# A nanobody against a cupin, substitution by substitution

The surface this nanobody covers is a stretch of β-strands and neighbouring loops, where aromatic and aliphatic side chains lie among several glutamates. It belongs to a cupin domain-containing protein from Aliarcobacter butzleri.

The target sequence, possibly one domain of that protein: MFKNEKIKIEKIVSNGQKSPDNFWYEQEESEYILLLEGFAILQFEDFEVELKKGDCLNIKAFQKHRVKFTSLDEPTIWFAVFY

The starting nanobody: EVQLVESGGGLVQPGGSLRLSCAASGRTSGLDAMGWFRQAPGQEREFVALIRLSSGYTDYSDSAKGRFTISRDNAKNTVYLQMNSLKPEDTGVYFCAANYHHLSAEFYWGQGTQVTVSS

Modelled complex:
Amino acid sequence: MFKNEKIKIEKIVSNGQKSPDNFWYEQEESEYILLLEGFAILQFEDFEVELKKGDCLNIKAFQKHRVKFTSLDEPTIWFAVFY
Amino acid sequence: EVQLVESGGGLVQPGGSLRLSCAASGRTSGLDAMGWFRQAPGQEREFVALIRLSSGYTDYSDSAKGRFTISRDNAKNTVYLQMNSLKPEDTGVYFCAANYHHLSAEFYWGQGTQVTVSS
């Protein structure tokens, strides 16, 4: 993990976990993510995004989201920058 | 791995108040958030409240807004849930939860503390 007053950079691993039912994350930072391995589905209030290796996405500050699915048969590896 | 111990549950009359505590121990460095979920008999565990440990940012379920307040004491690795204006539908086991990162979607759970709201 890298962190200073302006940004935080993390590598995250999911092993098939998904958000609890009816639970939404909301955070004050914007977050840029890149999927390095695996597969995931992020759910937003009005749409879903499927992410595969090489896909990226920006999550805006206070944008509600949840992890609907992560791959069960291989790790899902995320690269995330919080700004 | 983080270990979570809840306390403060009990029996209370409708309209009453309770304050729950959750103490974190073990691997507490790097925790992103702590919070509370609850489970009534025969129901799925549902979100109640969450606090980001770095910033103090809070989030609440619709049922908790205006009645419940989550807070933290980072020096003690402890979070609290102040529950006011309690209703019978708030009855259930309240679980403390923690995660290191929201995208991993991996939550660590305490053993739970019973809250019963009845006349």
């Amino acid at each position: 993990m890298f962190k200073n007053e302006k940004i935080k950079i993390e590598k995250i691993v999911s092993n098939g976990q998904k958000s609890p039912d009816n639970f939404w994350y909301e955070q004050e930072e914007s977050e840029y993510i890149l999927l390095l391995e695996g597969f995931a589905i992020l759910q937003f209030e009005d749409f879903e995004v499927e992410l595969k290796k090489g896909d990226c996405l920006n999550i805006k500050a206070f944008q509600k989201h949840r992890v609907k699915f992560t791959s069960l048969d291989e790790p899902t590896i995320w690269f995330a920058v919080f700004y | 791995e983080v270990q979570l111990v809840e306390s403060g549950g009990g029996l209370v009359q409708p309209g009453g108040s309770l304050r729950l505590s959750c103490a974190a121990s073990g691997r507490t460095s790097g925790l992103d958030a702590m919070g509370w979920f609850r489970q009534a008999p025969g129901q799925e565990r549902e979100f109640v409240a969450l606090i980001r440990l770095s910033s103090g940012y809070t989030d609440y379920s619709d049922s908790a807004k205006g009645r419940f307040t989550i807070s933290r004491d980072n020096a003690k690795n402890t979070v609290y849930l102040q529950m006011n204006s309690l209703k019978p539908e708030d009855t259930g086991v309240y679980f403390c939860a923690a995660n290191y990162h929201h995208l991993s979607a991996e939550f660590y759970w305490g053993q739970g503390t019973q809250v019963t709201v009845s006349s």

All structures and outcomes here are computed rather than measured, so real binding may differ. Numbering runs sequentially along each chain, with no antibody scheme. Each mutant is made from the running best, initially the starting design, and compared with it.

## The CDR2 and CDR3 loops

What happens with p.Ser55Phe, p.Leu103Pro and p.Phe107Leu? In CDR2, Ser55 hydrogen-bonds to target Glu28. In CDR3, Leu103 rests against target Ile12 and Trp78 and makes a backbone hydrogen bond to Ser14, while Phe107 meets target Pro20 and Phe23. The mutant is predicted to bind far worse, and cannot be placed reliably. Proline may disturb the backbone bond, but any of the three could be responsible.

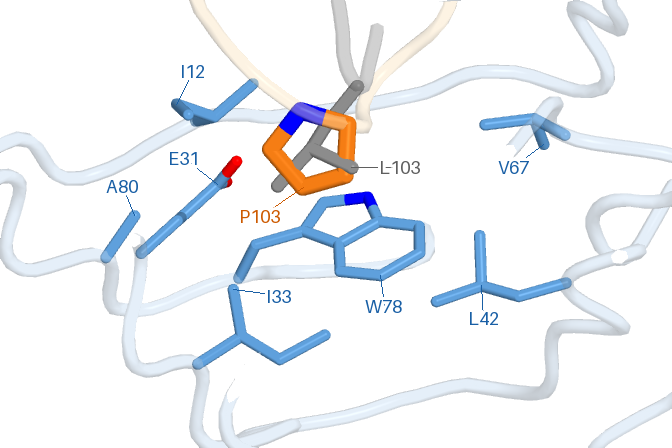
The p.Leu103Pro site, with the old side chain gray, the new one orange, and target residues including Ile12 and Trp78 blue. These views use one predicted model apiece and draw its polar contacts as dashes; a bond that most other predictions lack is treated as absent in the text.

How do p.His102Ile and p.Ser104Gln fare in CDR3? His102 sits against target Tyr25 and Phe82 and hydrogen-bonds to Gln27, Glu31 and His65; Ser104 only grazes the target around Ser14. The modelled interaction gets weaker, with no dependable pose. Isoleucine's side chain cannot form histidine's hydrogen bonds, which plausibly contributes.

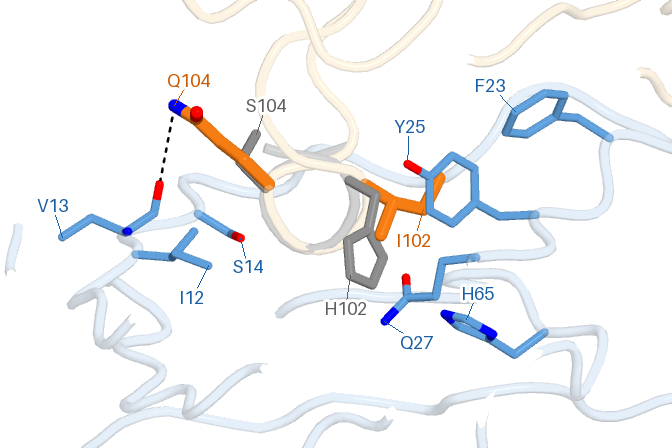
Substitutions p.His102Ile and p.Ser104Gln with target Ser14, Tyr25, Gln27 and His65.

What about p.Tyr57Ile with p.Glu106Ser? Tyr57 in CDR2 hydrogen-bonds to target Glu26 and leans on Phe62, and Glu106 in CDR3 touches target Gln17. The calculation disfavors the pair and leaves its placement uncertain. Losing a polar partner for target Glu26 is one possible cause.

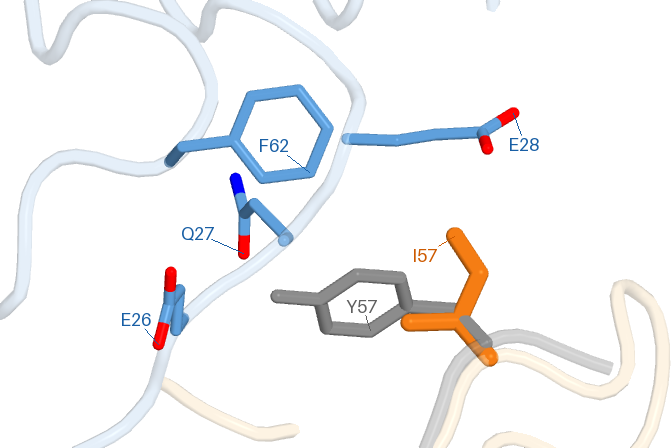
The p.Tyr57Ile site beside target Glu26 and Phe62.

Where do p.Arg52Ile, p.Tyr57Trp and p.His102Val lead? Arg52 in CDR2 forms a salt bridge with target Glu29, while Tyr57 and His102 bond to target residues including Glu26 and Glu31, respectively. Predicted binding is much weaker, and no convincing complex emerges. Changing so many partners of an acidic surface at once may leave its carboxylates poorly satisfied.

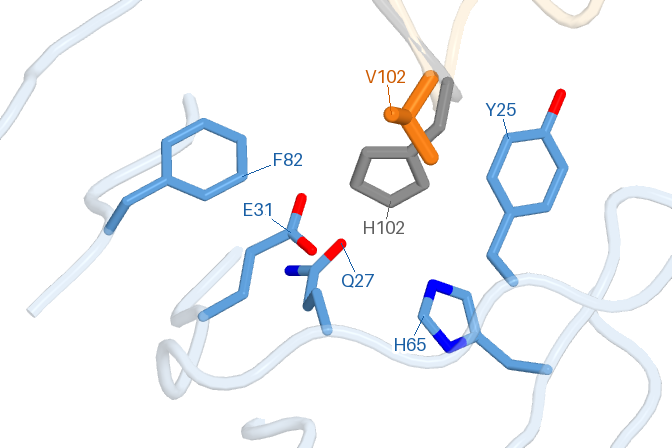
Substitution p.His102Val among target Tyr25, Glu31, His65 and Phe82.

## Along the target strand from Glu10 to Ser14

What do p.His101Gln and p.Glu106Gln do? His101 in CDR3 hydrogen-bonds to target Glu10 and touches Ile12 and Phe82; Glu106 lies against target Gln17. This mutant is predicted to bind more tightly and becomes the running best, so both substitutions carry forward.

Gln101 hydrogen-bonds to the backbone of target Lys11 and still touches Ile12, and Gln106 hydrogen-bonds to target Gln17. Binder Ser104 gains a backbone bond to target Ser14, although binder His102 stops packing against target Gln27. The amides may seat CDR3 better along the strand, but neither can be credited alone.

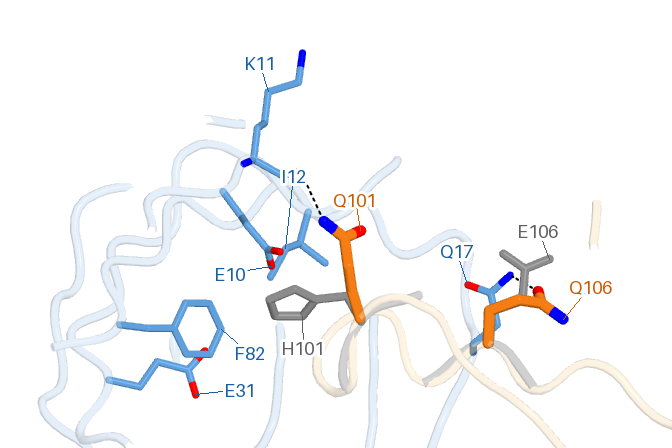
Substitutions p.His101Gln and p.Glu106Gln with target Glu10, Lys11, Ile12 and Gln17.

How does the design respond to p.Asp32Leu, p.Ser104Ala and p.Phe107Ser? Asp32 in CDR1 brushes target Tyr25, Ser104 has its backbone bond to target Ser14, and Phe107 covers target Pro20 and Phe23. The calculation strongly disfavors this mutant and finds no settled pose. Serine probably leaves that hydrophobic patch less covered, though its effect is not isolated.

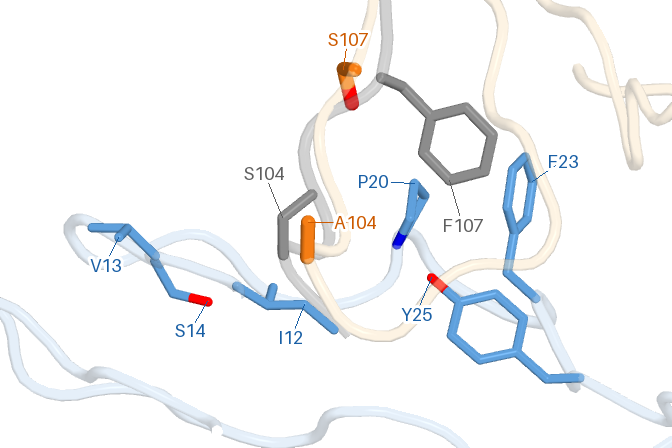
Substitutions p.Ser104Ala and p.Phe107Ser near target Ser14, Pro20 and Phe23.

What follows from p.Asp32Arg, p.Gln101His and p.Gln106Lys? Asp32 scarcely reaches target Tyr25, while the glutamines bond to the target's Lys11 backbone and Gln17. The modelled interaction gets much weaker. Arg32 gains a salt bridge to target Glu10 and touches Phe82, but sits near the like charge of target Lys8. His101 bonds to target Glu10, Lys106 merely touches target Gln17, and binder Ser104 loses its backbone bond. The gains apparently cannot offset the repulsion and lost bonds.

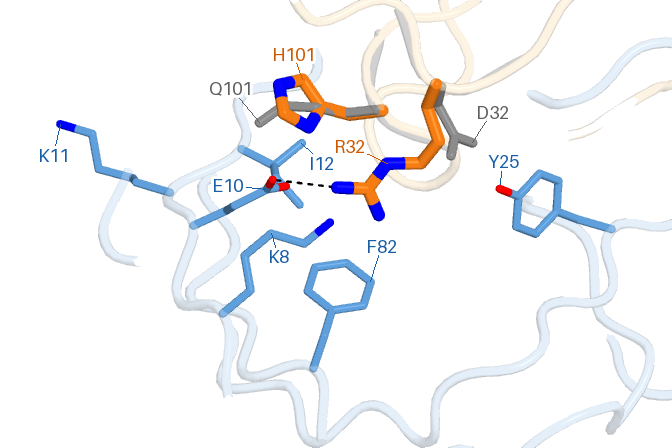
Substitutions p.Gln101His and p.Asp32Arg with target Lys8, Glu10, Lys11 and Phe82.

And if p.Gln101His comes with p.Ser104Asp? The outgoing residues bond to the target strand at Lys11 and Ser14, respectively. The pair is predicted to bind far more weakly. His101 only touches target Ile12, and Asp104 hardly engages the strand. Both bonds are gone, suggesting that they help hold CDR3 in place.

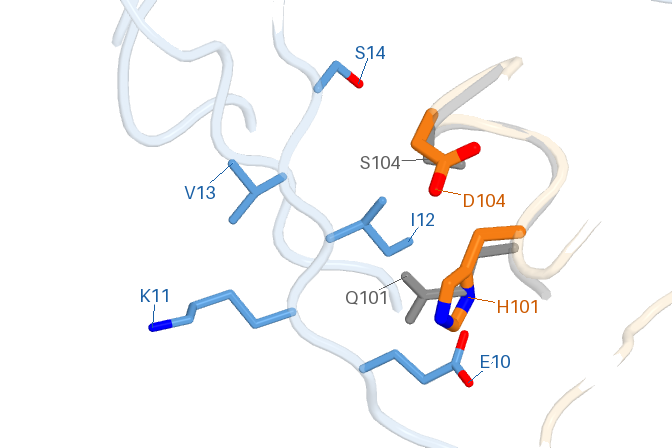
Substitutions p.Gln101His and p.Ser104Asp along target Glu10 to Ser14.

What if p.Ser104Asp is paired with p.Ser54Met? Ser54 in CDR2 has no lasting target contact, whereas Ser104 bonds to target Ser14. Predicted binding is far worse, with no trustworthy pose. Aspartate is the feature shared with the previous mutant and so the likelier culprit, though it is never tested alone.

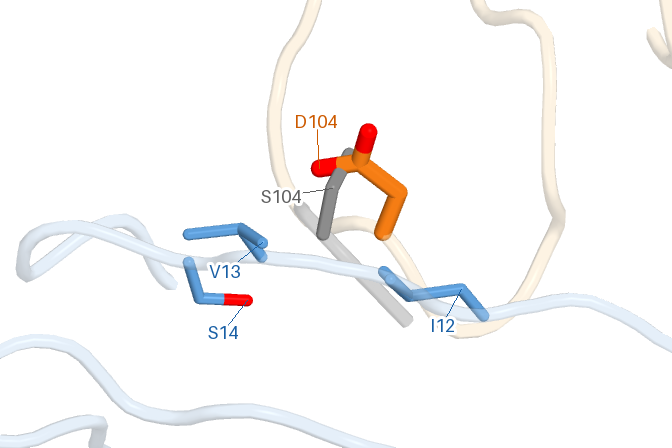
The p.Ser104Asp site beside target Ile12, Val13 and Ser14.

## CDR2 and the pocket around target Val67 and Trp78

How do p.Arg52Trp and p.Ala105Glu turn out? In the running best, Arg52 makes salt bridges with target Glu28 and Glu29, and Ala105 in CDR3 nestles against target Gln17, Lys18 and Val67. They are heavily disfavored by the calculation, and the binder's position is unresolved. A space that suits alanine may be too tight for glutamate, and the bulky tryptophan could also interfere.

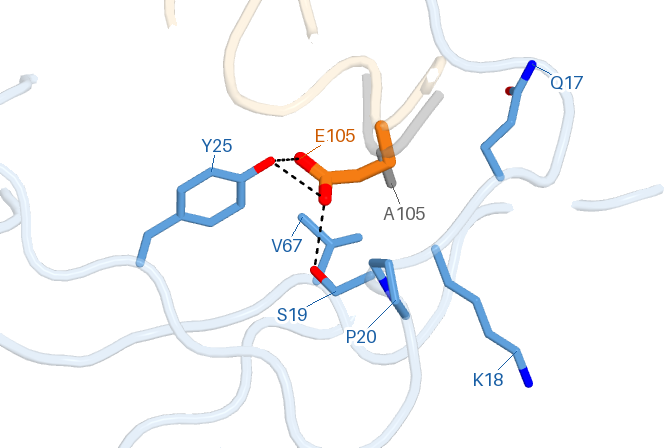
Substitution p.Ala105Glu among target Gln17, Lys18 and Val67.

What comes of p.Arg52Lys, p.Ser54Ala and p.Leu103Ile? Arg52 pairs with target Glu28 and Glu29, Ser54 has no regular partner, and Leu103 contacts target Ile12, Ser14 and Trp78. The mutant is predicted to bind much worse. Lys52 hydrogen-bonds to target Tyr25 in place of the salt bridges. Ile103 adds contact with target Leu42 but loses the backbone bond to Ser14. Binder Gln101 also lets go of target Lys11, and binder His102 of target Phe82. Branching next to the backbone at position 103 may shift the loop.

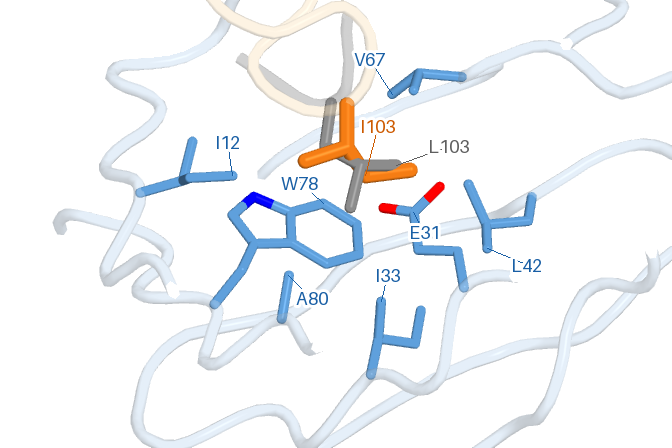
Substitution p.Leu103Ile with target Ile12, Leu42 and Trp78.

What is the effect of p.Tyr57His and p.Leu103Met? Tyr57 contacts target Glu26 and Phe62, and Leu103 lies against target Ile12 and Trp78. The modelled interaction weakens sharply. With no reliable pose, the contacts cannot explain why.

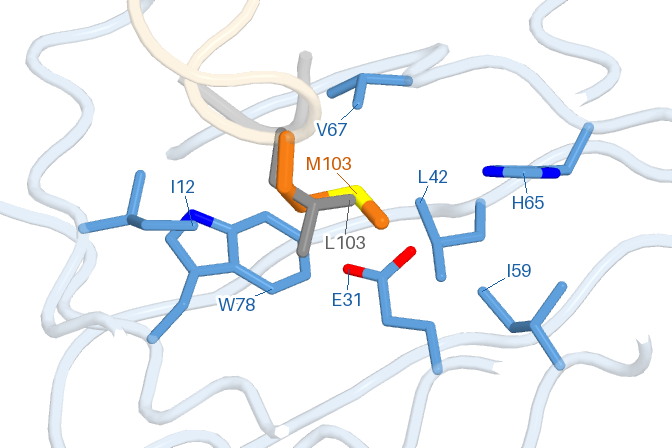
Substitution p.Leu103Met near target Ile12, Val67 and Trp78.

## The target loop from Phe23 to Glu28

How about p.Asp32Glu and p.Leu50Gly? Asp32 skims target Tyr25, and Leu50 in CDR2 presses on target Phe23. This mutant is predicted to bind more weakly. Glu32 only just reaches target Lys8, and Gly50 makes no consistent contact. Uncovering part of the target's Phe23 ring is a likely cost.

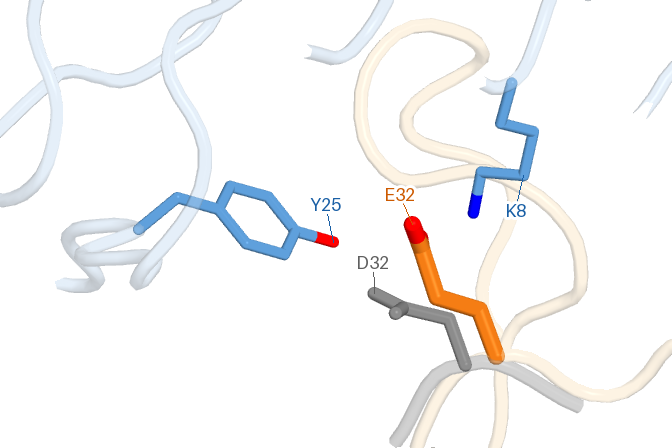
The p.Asp32Glu site with target Lys8 and Tyr25.

What results from p.Ala33Phe, p.Arg52Gln and p.Tyr57Arg? Ala33 in CDR1 has no stable contact, Arg52 pairs with target Glu28 and Glu29, and Tyr57 bonds to target Glu26 while touching Phe62. The calculation strongly favors this mutant, and all three substitutions pass into the running best.

Phe33 now lies against target Phe23 and Tyr25. Gln52 touches target Tyr25 and hydrogen-bonds to the Glu26 backbone, while Arg57 forms a salt bridge with target Glu26 and keeps the Phe62 contact. Hydrogen bonds from binder Ser55 to target Glu28 and from binder His102 to target Gln27 disappear. Aromatic packing and a relocated charge pair together seem to outweigh these losses and the old salt bridges.

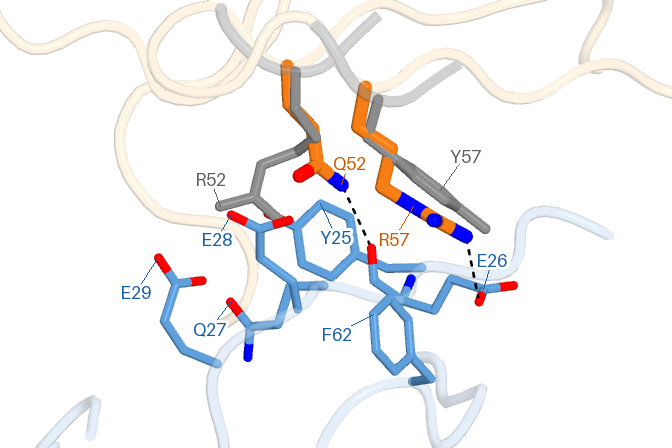
Substitutions p.Arg52Gln and p.Tyr57Arg with target Tyr25, Glu26, Glu28, Glu29 and Phe62.

## CDR3 beside target Gln17

What do p.Leu103Val and p.Gln106Thr bring? Leu103 still contacts target Ile12, Ser14 and Trp78, and Gln106 rests on target Gln17. The pair is predicted to bind far worse, with no clear binding position. Both new side chains are shorter and β-branched, so they may miss their partners or strain the loop.

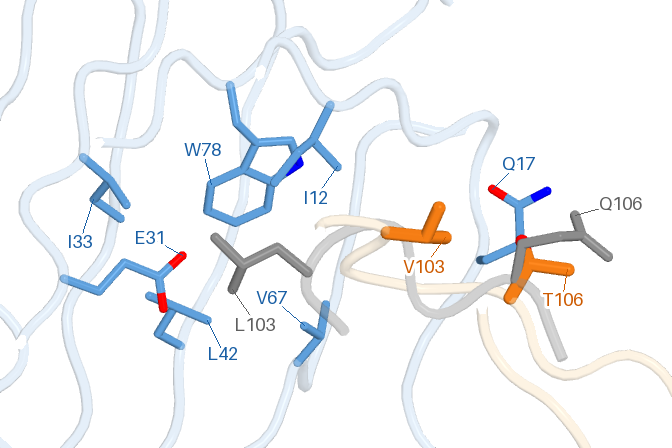
Substitutions p.Leu103Val and p.Gln106Thr, laid onto the earlier design's pose, with target Ile12, Gln17 and Trp78.

How do p.Phe33Ile and p.Ala105Arg compare? Phe33 spans target Phe23 and Tyr25, and Ala105 fits against target Gln17, Lys18 and Val67. The modelled interaction becomes far weaker. Ile33 keeps only target Tyr25. Arg105 hydrogen-bonds to target Ser19 and reaches Val67, Phe69 and Thr70, and binder Phe107 also gains target Ser19. Some like-charge encounters ease, but binder Gln101 loses its bond to target Lys11. Reduced aromatic packing and a displaced CDR3 may cost more than the new contacts return.

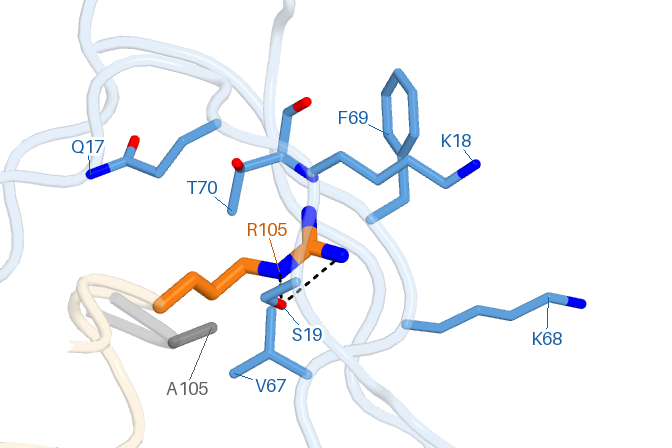
Substitution p.Ala105Arg with target Ser19, Val67, Phe69 and Thr70.

## The whole interface

The best design overall carries p.Ala33Phe, p.Arg52Gln, p.Tyr57Arg, p.His101Gln and p.Glu106Gln. It is predicted to bind far better than the start, with a confidently modelled interface.

Its sequence: EVQLVESGGGLVQPGGSLRLSCAASGRTSGLDFMGWFRQAPGQEREFVALIQLSSGRTDYSDSAKGRFTISRDNAKNTVYLQMNSLKPEDTGVYFCAANYQHLSAQFYWGQGTQVTVSS

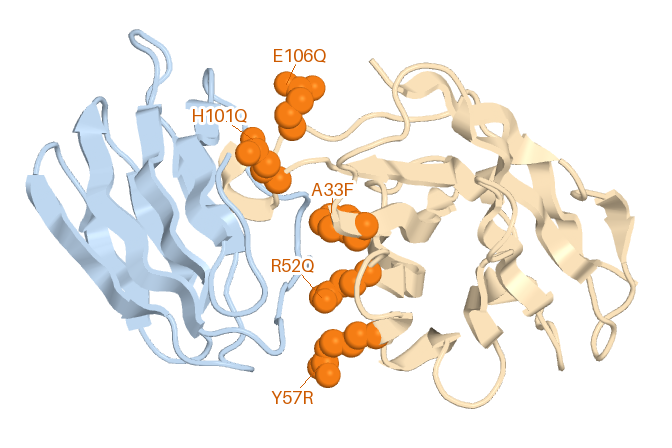
The final complex, with the target pale blue, the binder pale orange and side chains that differ from the start as orange spheres.

The predictions favor a CDR3 that follows the target strand, with Gln101 bonding to the target's Lys11 backbone and Leu103 and Ser104 making backbone bonds to target Ser14. They favor histidine at 102 for target Glu31 and His65, leucine at 103 against target Ile12 and Trp78, a small alanine at 105, and glutamine at 106 beside target Gln17.

The target's Pro20, Phe23 and Tyr25 suit hydrophobic cover, supplied by binder Phe33, Leu50 and Phe107 along with framework Phe37, Phe47 and Trp109. At target Glu26, the favored pairing is glutamine at 52 for its backbone and arginine at 57 for its charge.

Because every mutant combines substitutions, the cautions are inferences. The calculations argue against aliphatic replacements for binder His102, even conservative changes to Leu103, aspartate at 104, long charged side chains at 105, and smaller residues at 50 or 107.